# Fitting a Nanobody to a Greasy, Charged Helical Surface

## The site and the starting design

A helical surface that mixes oily side chains with charged ones sets a binder two problems at once. The oily patches need nonpolar or aromatic partners to cover them. The acidic and basic groups beside them need polar or oppositely charged partners, because burying a charge without compensation is costly. The site studied here, on a PaREP1 family protein from an unclassified *Vulcanisaeta*, is of this kind, and the binder is a nanobody, a single antibody domain that makes contact mainly through three loops. Every structure and every verdict on binding below comes from computation; none was measured at the bench.

Target, PaREP1 family protein: MQLFVDTEPIILIGDARRGLQNLTELINKYERTKDSETLNEALKLGLSIIDKALTALLMARGIRVKDWGYVSQVLNYIVPSNTIDPGLRDYIAKCLSQSPCDYDSAINKIGDLNRLVDYAHSVVTHRVLYHGP

Starting nanobody: QVQLQESGGGLVQAGGSLRLSCAASGQTFSIDYTGWFRQAPGKEREFVALINIGDGETYYADSVQGRFTISRDNAETTVYLQMNSLKPEDTAVYYCAAYIIAGRSGTEIKTYWGQGTQVTVSS

The two are predicted to dock like this:
Amino acid sequence: MQLFVDTEPIILIGDARRGLQNLTELINKYERTKDSETLNEALKLGLSIIDKALTALLMARGIRVKDWGYVSQVLNYIVPSNTIDPGLRDYIAKCLSQSPCDYDSAINKIGDLNRLVDYAHSVVTHRVLYHGP
Amino acid sequence: QVQLQESGGGLVQAGGSLRLSCAASGQTFSIDYTGWFRQAPGKEREFVALINIGDGETYYADSVQGRFTISRDNAETTVYLQMNSLKPEDTAVYYCAAYIIAGRSGTEIKTYWGQGTQVTVSS
């Protein structure tokens, strides 16, 4: 029996939700200090939250993530259009690879991951626990 | 590496109660979630309950909601399933599972299973 379709998406999105709380703290610390290590931690956590939420959504559909380039191409069919900036994941990854990027814009955008995580949580919990009338 | 041992199964009359235990050993600090599943003869294994070890958040299948309670001890090495108001349809082998979130982005899940414990509810 493949359990990741029913239980594993719940596990990933639960971890992403806890990550949002920690991310808020890191963003606030970065805004106060402009510390580059804090910036890196915030961006890494933001990317992890995105990846967990998208992986959970694909698992709920029985789809295994193997190539993030492919996921970026189909993103508009996985989530509603105003849930996440379609290019955000790739942009954060670029910022983490030490390519030039607008770090303040990146921090601002990862501060708004609630929509993605909330949407994924709703989809995932309705598939596993919903038996309503 | 994690090893799980279920205990507490047995024969009980309908309306009765049982408490199952899932004892974890090995690298138990890595466990992120523990869940219970059950499998009746000739049926697929089905989800029963899930608990986040760190914050205690719980999830239940509809068929057991309000009757079963999953919990953890303070050391987080043993997880319990309190089963109340048992029905003959709860008869199954109950398995615990431990989940470890892994991989570079934290998107992989390693799953470890126990051997199972029989619960039989007579009418």

Residues are numbered sequentially along each chain, not by an antibody scheme. On the target, Ile10, Ile11 and Leu12 supply much of the oily surface, Glu8, Asp15 and Asp51 are acidic, and Arg17, Arg18 and Lys52 are basic. In the starting model, the nanobody's Tyr33 (first loop) lies against Ile11, Tyr59 (second loop) covers Ile10 and Leu129, and the third loop reaches from Thr7 to Thr55. Each mutant is compared with the parent sequence, meaning the best design up to that point.

## The third loop beside Ser48, Asp51 and Lys52

The first mutant carries the substitution Ser105Gln, in the third loop. It is about as good a predicted binder as the parent sequence, which stays in place. Ser105 hydrogen-bonds to the target's Ser48 through its backbone, and also hydrogen-bonds to and packs against Asp51. Gln105 keeps both hydrogen bonds but not the packing, and the binder's Phe37 loses its contact with Leu3. The retained hydrogen bonds probably account for the small effect: the bond to Ser48 does not depend on the side chain, and glutamine, like serine, is polar and uncharged.

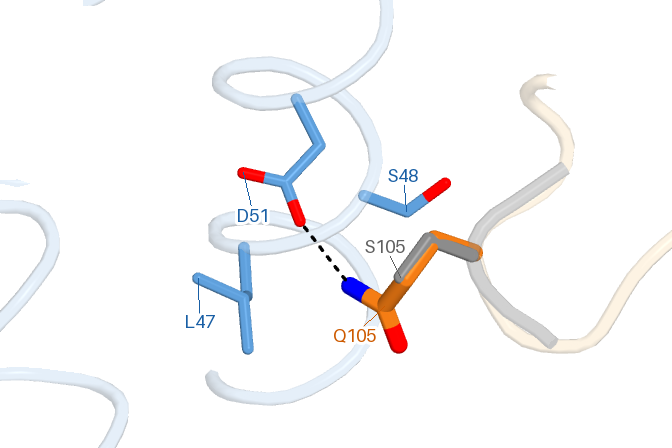
Ser105Gln beside the target's Leu47, Ser48 and Asp51, with the old side chain in gray, the new one in orange and the target's residues in blue. The close-ups each come from a single predicted structure, whose polar contacts are dashed; the text follows the consensus of the predictions, so the two can differ.

Two positions along, the next mutant has Thr107His. The modelled interface deteriorates, and the parent sequence is kept. Thr107 rests on the target's Asp51, Lys52 and Thr55; His107 still meets the first two but no longer Thr55. Elsewhere the binder's Leu50 gains contact with Ile11, which does not make up the difference. The larger histidine ring may simply fit this spot less well than compact threonine.

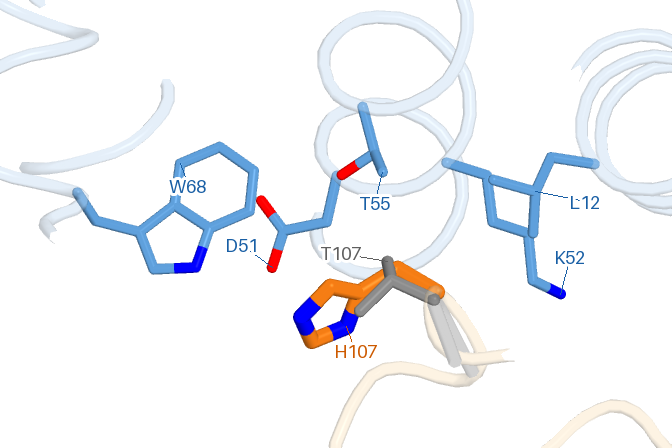
Thr107His near the target's Leu12, Asp51, Lys52, Thr55 and Trp68.

Between those two positions sits Gly106, and the substitution here is Gly106Pro. This mutant is a much poorer predicted binder, so the parent sequence stands. Gly106 makes only slight contact with the target's Leu12 and Lys52. With Pro106 the model no longer settles on a trustworthy placement, so no new contacts can be read. Glycine is the smallest and most flexible residue and proline the most rigid, so the loop has plausibly lost a shape it needs.

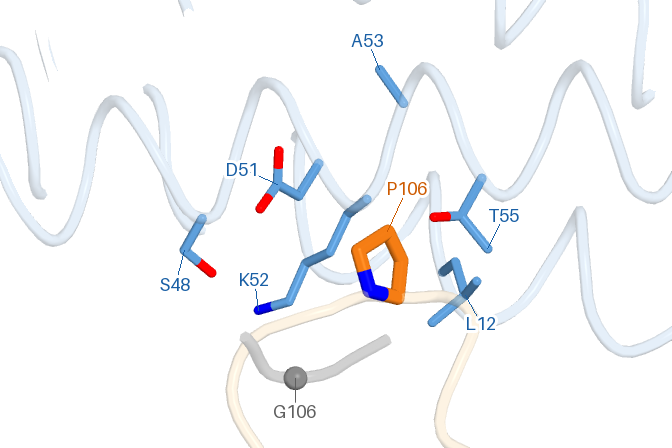
Gly106Pro laid onto the earlier design's pose, near the target's Leu12, Ser48, Asp51, Lys52, Ala53 and Thr55.

## The third loop beside Thr7, Ile11 and Asp15

Earlier in the same loop, the substitution is Ile101Leu. By the model this mutant is less likely to bind, and it is not carried forward. Both Ile101 and Leu101 lie against the target's Ile11 and Asp15; the only listed loss is the binder's Phe37 letting go of Leu3. Since the same loss accompanies the neutral Ser105Gln, the contacts do not really explain this result. Two side chains of equal size and similar oiliness are evidently not interchangeable here.

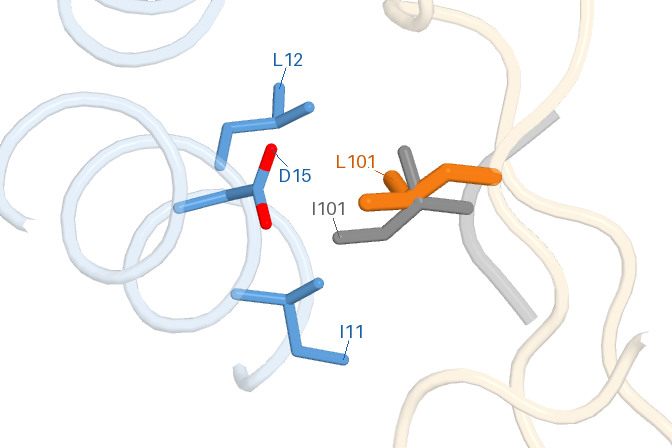
Ile101Leu beside the target's Ile11, Leu12 and Asp15.

The next mutant carries Tyr99Leu. It is far less likely to bind, by the model, and the parent sequence remains. Tyr99 packs on the target's Thr7 and Ile11, one polar neighbor and one oily one. For Leu99 no dependable pose emerges. Leucine could still offer an oily surface to Ile11, but it has neither the aromatic ring nor the hydroxyl of tyrosine, and losing one or both is the likely cause.

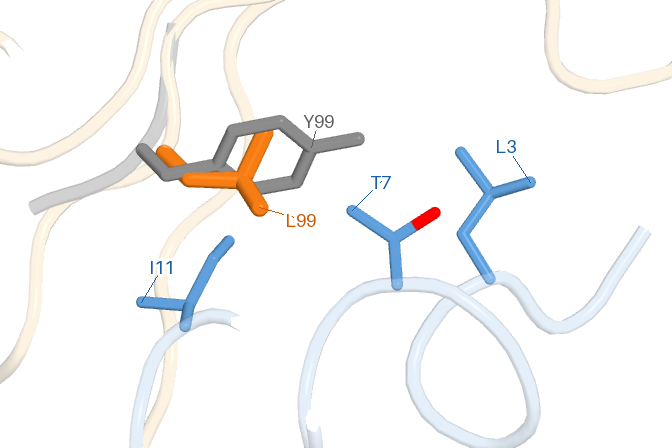
Tyr99Leu laid onto the earlier design's pose, near the target's Leu3, Thr7 and Ile11.

## The second loop beside Ile10 and Leu129

In the second loop, the substitution is Tyr59Arg. The modelled interface deteriorates severely, and the parent sequence is retained. Tyr59 covers the target's Ile10 and Leu129, both nonpolar. Arg59 leaves the model without a reliable placement. Presumably a positive charge is a poor replacement for an aromatic ring against two oily residues.

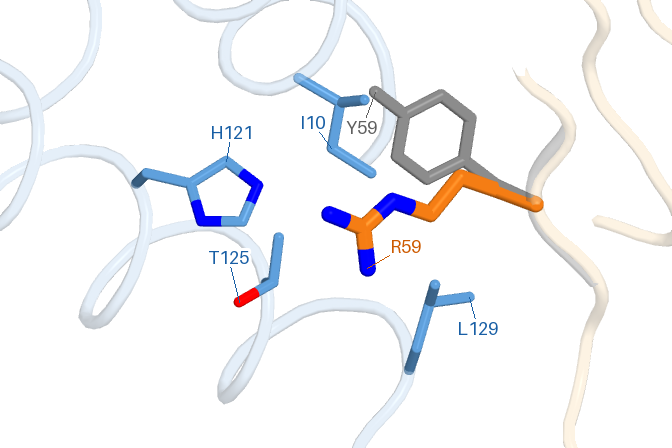
Tyr59Arg laid onto the earlier design's pose, near the target's Ile10, His121, Thr125 and Leu129.

## The third loop, at and away from the contact surface

Attention returns to the third loop with Arg104Pro. This mutant is a better predicted binder and becomes the new parent sequence. Neither Arg104 nor Pro104 holds a steady contact with the target, so no direct interaction explains the gain. Proline's rigidity may help hold the loop in a suitable shape, but that is only an inference.

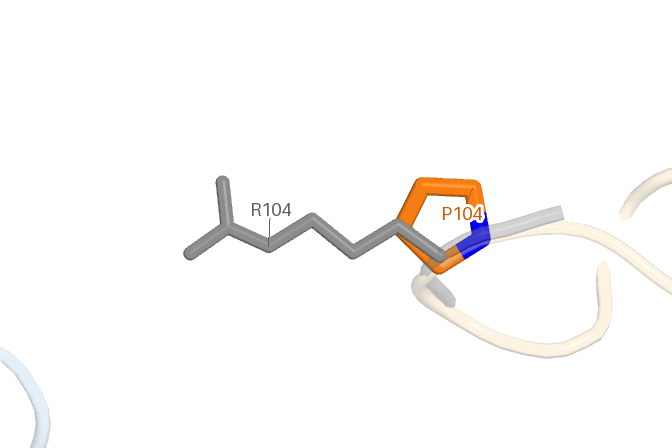
Arg104Pro, with no target residue close enough to be drawn.

The next mutant, built on that sequence, has Ser105Thr. Its predicted binding is essentially level with that of the parent sequence, which is left unchanged. Thr105 keeps the backbone hydrogen bond to the target's Ser48 and the hydrogen bond to Asp51, and adds packing on Leu47 and Ser48. As with glutamine, a small change in result goes with two preserved hydrogen bonds; the additional packing brings no visible benefit.

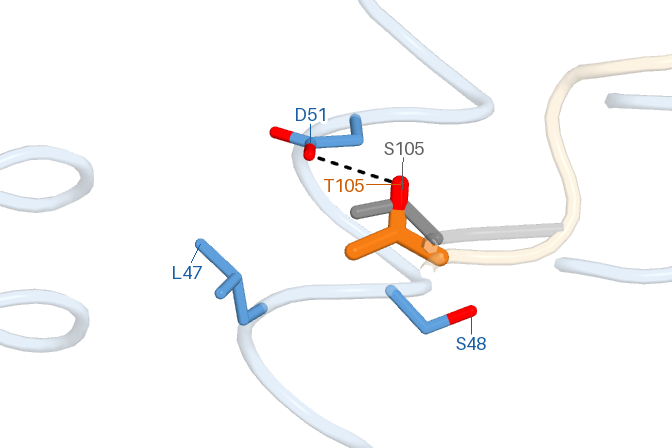
Ser105Thr beside the target's Leu47, Ser48 and Asp51.

Further along comes Lys110Ser. This mutant is a poorer predicted binder and is set aside. Neither Lys110 nor Ser110 has a steady target contact, yet the pose shifts, and the binder's Asn52 gains a hydrogen bond to Arg18. The contacts leave the decline unexplained: the one listed change looks favorable.

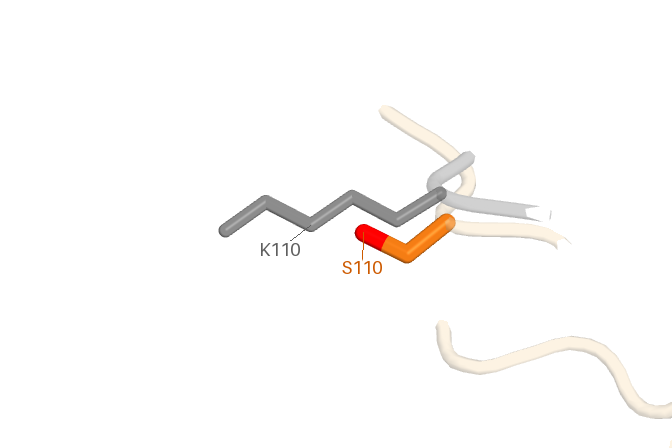
Lys110Ser, with no target residue close enough to be drawn.

## The first and third loops over the helix

In the first loop, the substitution is Tyr33Ser. The mutant is a far poorer predicted binder, and the parent sequence holds. Tyr33 packs on the target's Ile11; Ser33 finds no steady partner, and the whole binder adopts a different pose. Serine is small and polar, so it probably cannot replace the contact that the aromatic ring makes with isoleucine.

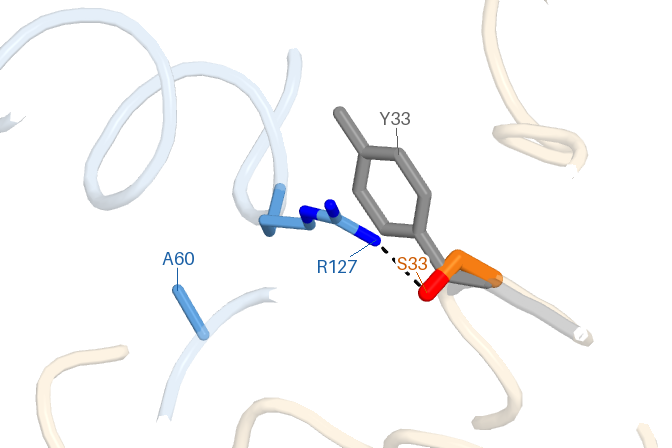
Tyr33Ser, with the old binder laid onto the new pose, near the target's Ala60 and Arg127.

Gly106 is revisited with Gly106Thr. Again the mutant is much less likely to bind, by the model, and the parent sequence is unchanged. The slight contacts of Gly106 with the target's Leu12 and Lys52 give way to a model with no pose worth trusting. Threonine lacks proline's rigid ring, so a shared explanation is more likely to lie in the loss of glycine's small size and freedom.

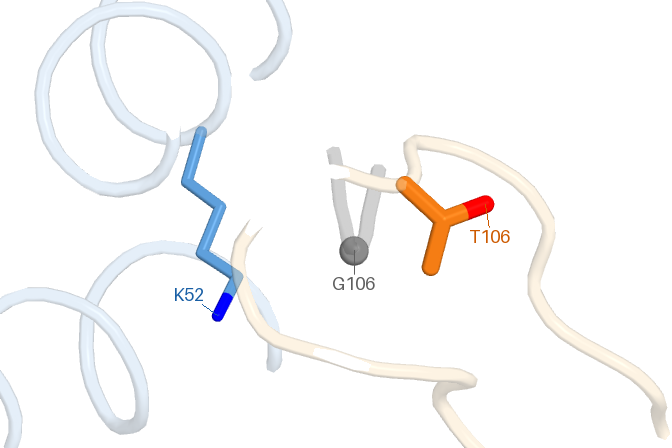
Gly106Thr laid onto the earlier design's pose, near the target's Lys52.

Back in the first loop, the next mutant has Tyr33Val. Its modelled interface is drastically worse, and it goes no further. Val33 is oily, as Ile11 is, yet the packing made by Tyr33 is replaced by no dependable arrangement. Oiliness alone therefore seems insufficient at this position.

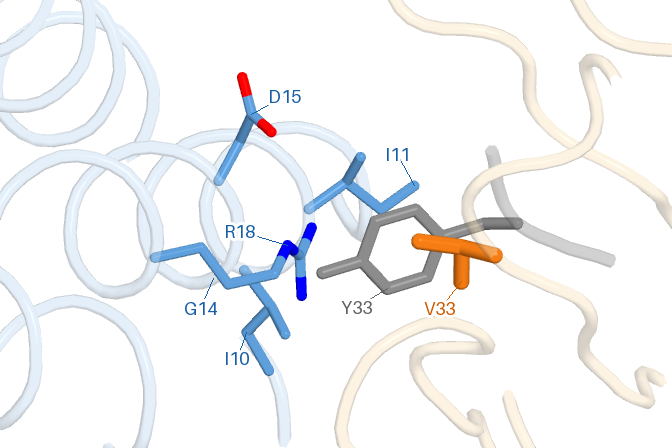
Tyr33Val near the target's Ile10, Ile11, Gly14, Asp15 and Arg18.

Still in the first loop, the substitution is Phe29Ser. The modelled interface improves, and this mutant becomes the parent sequence. Neither Phe29 nor Ser29 touches the target steadily. The binder's Asn52 does gain a hydrogen bond to Arg18, but the same bond appears in the poorer Lys110Ser mutant, so it cannot be a sufficient explanation. The cause remains open.

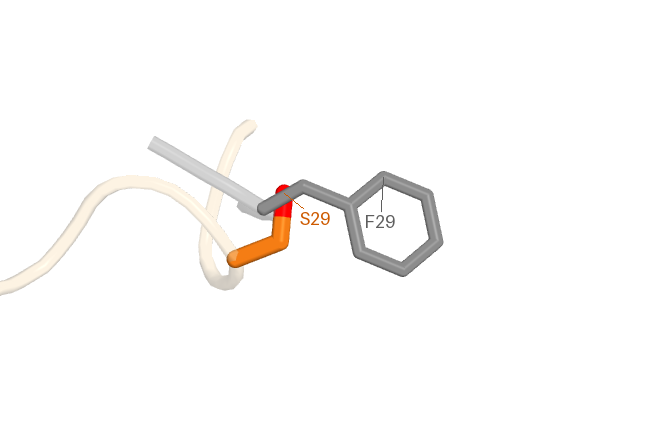
Phe29Ser, with no target residue close enough to be drawn.

One more substitution at the first-loop tyrosine is Tyr33Phe. This mutant is a far poorer predicted binder, so the parent sequence stays. The pose shifts, and Phe33 packs on the target's Gly14 and Asp15. The binder's Asp32 gains a salt bridge with Arg18 and Phe37 gains contact with Glu8, while Phe37 loses Thr7, Phe47 loses Val128 and Asn52 loses its hydrogen bond to Arg18. Phenylalanine keeps the ring and lacks only the hydroxyl, so that polar group appears to matter, although the contacts do not show how. A new salt bridge, evidently, does not guarantee a better prediction.

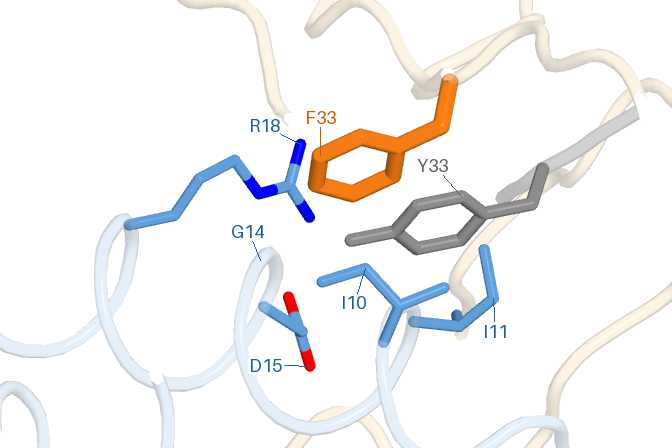
Tyr33Phe near the target's Ile10, Ile11, Gly14, Asp15 and Arg18.

## The second and third loops together

The next mutant combines Glu57Trp, in the second loop, with Ala102Tyr, in the third. It is more likely to bind, by the model, and both substitutions are carried forward. Glu57 forms a salt bridge with the target's Arg17, hydrogen-bonds to Tyr130 and packs on Tyr130, Gly132 and Pro133. Trp57 instead packs on Gly14, Arg17 and Arg18 and hydrogen-bonds to Gln21. Neither Ala102 nor Tyr102 has a steady target contact. As the pose shifts, the binder's Tyr33 trades Ile11 for packing and a hydrogen bond with Asp15, Phe47 trades Val128 for Ile10, and Leu50 loses Ile10. The broad tryptophan ring may suit the arginine side chains, but with no mutant separating the two substitutions, the gain belongs to the pair.

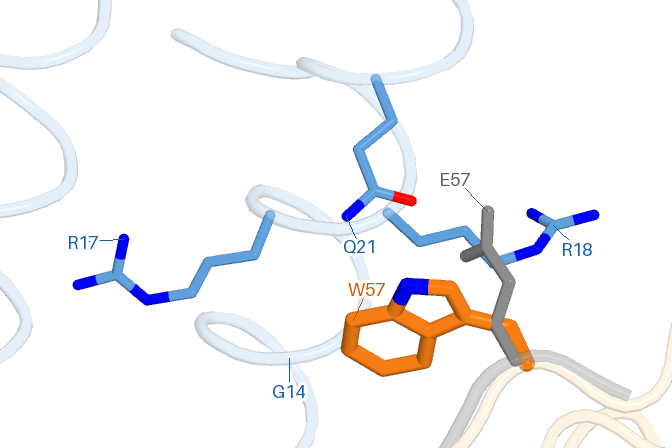
Glu57Trp, with the old binder laid onto the new pose, near the target's Gly14, Arg17, Arg18 and Gln21.

## The complete interface

This last mutant is the best design overall, and a far better predicted binder than the starting nanobody. It carries Phe29Ser, Glu57Trp, Ala102Tyr and Arg104Pro, and the model is confident in its interface.

Final nanobody: QVQLQESGGGLVQAGGSLRLSCAASGQTSSIDYTGWFRQAPGKEREFVALINIGDGWTYYADSVQGRFTISRDNAETTVYLQMNSLKPEDTAVYYCAAYIIYGPSGTEIKTYWGQGTQVTVSS

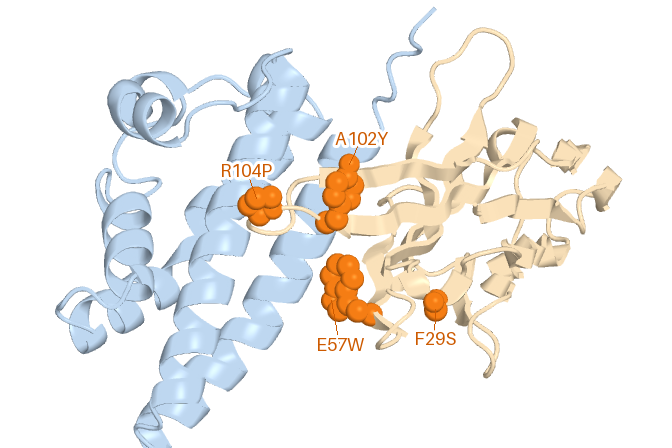
The whole final complex, with the target in pale blue, the binder in pale orange and the side chains that differ from the start as orange spheres.

## What this target wants from a binder

The predictions favor tyrosine at binder position 33. Serine, valine and phenylalanine all fare much worse, which suggests that ring and hydroxyl both count; in the final model Tyr33 meets the target's Asp15. Tyrosine is also favored at 99, where it reaches Thr7 and Ile11, over leucine, and at 59 over arginine. In the final model Tyr59 hydrogen-bonds to His121.

In the third loop, position 106 favors glycine, and both proline and threonine there are best avoided. Position 105 tolerates serine, glutamine or threonine, all of which keep the hydrogen bonds to Ser48 and Asp51. Threonine is preferred to histidine at 107, beside Asp51, Lys52 and Thr55, and isoleucine to leucine at 101, for reasons the contacts do not reveal.

Tryptophan at 57 is a promising partner for Arg17 and Arg18, with the reservation that it was tried only alongside Tyr102. Leu50, Asn52, Asp55 and Ile109 also touch the target in the final model, but no substitution tests them.

Finally, residues away from the interface deserve attention. Proline at 104 and serine at 29 are favored, and serine at 110 is not, though none of them holds a steady contact with the target. A list of contacts is a useful guide to this surface, but not a complete account of what the model prefers.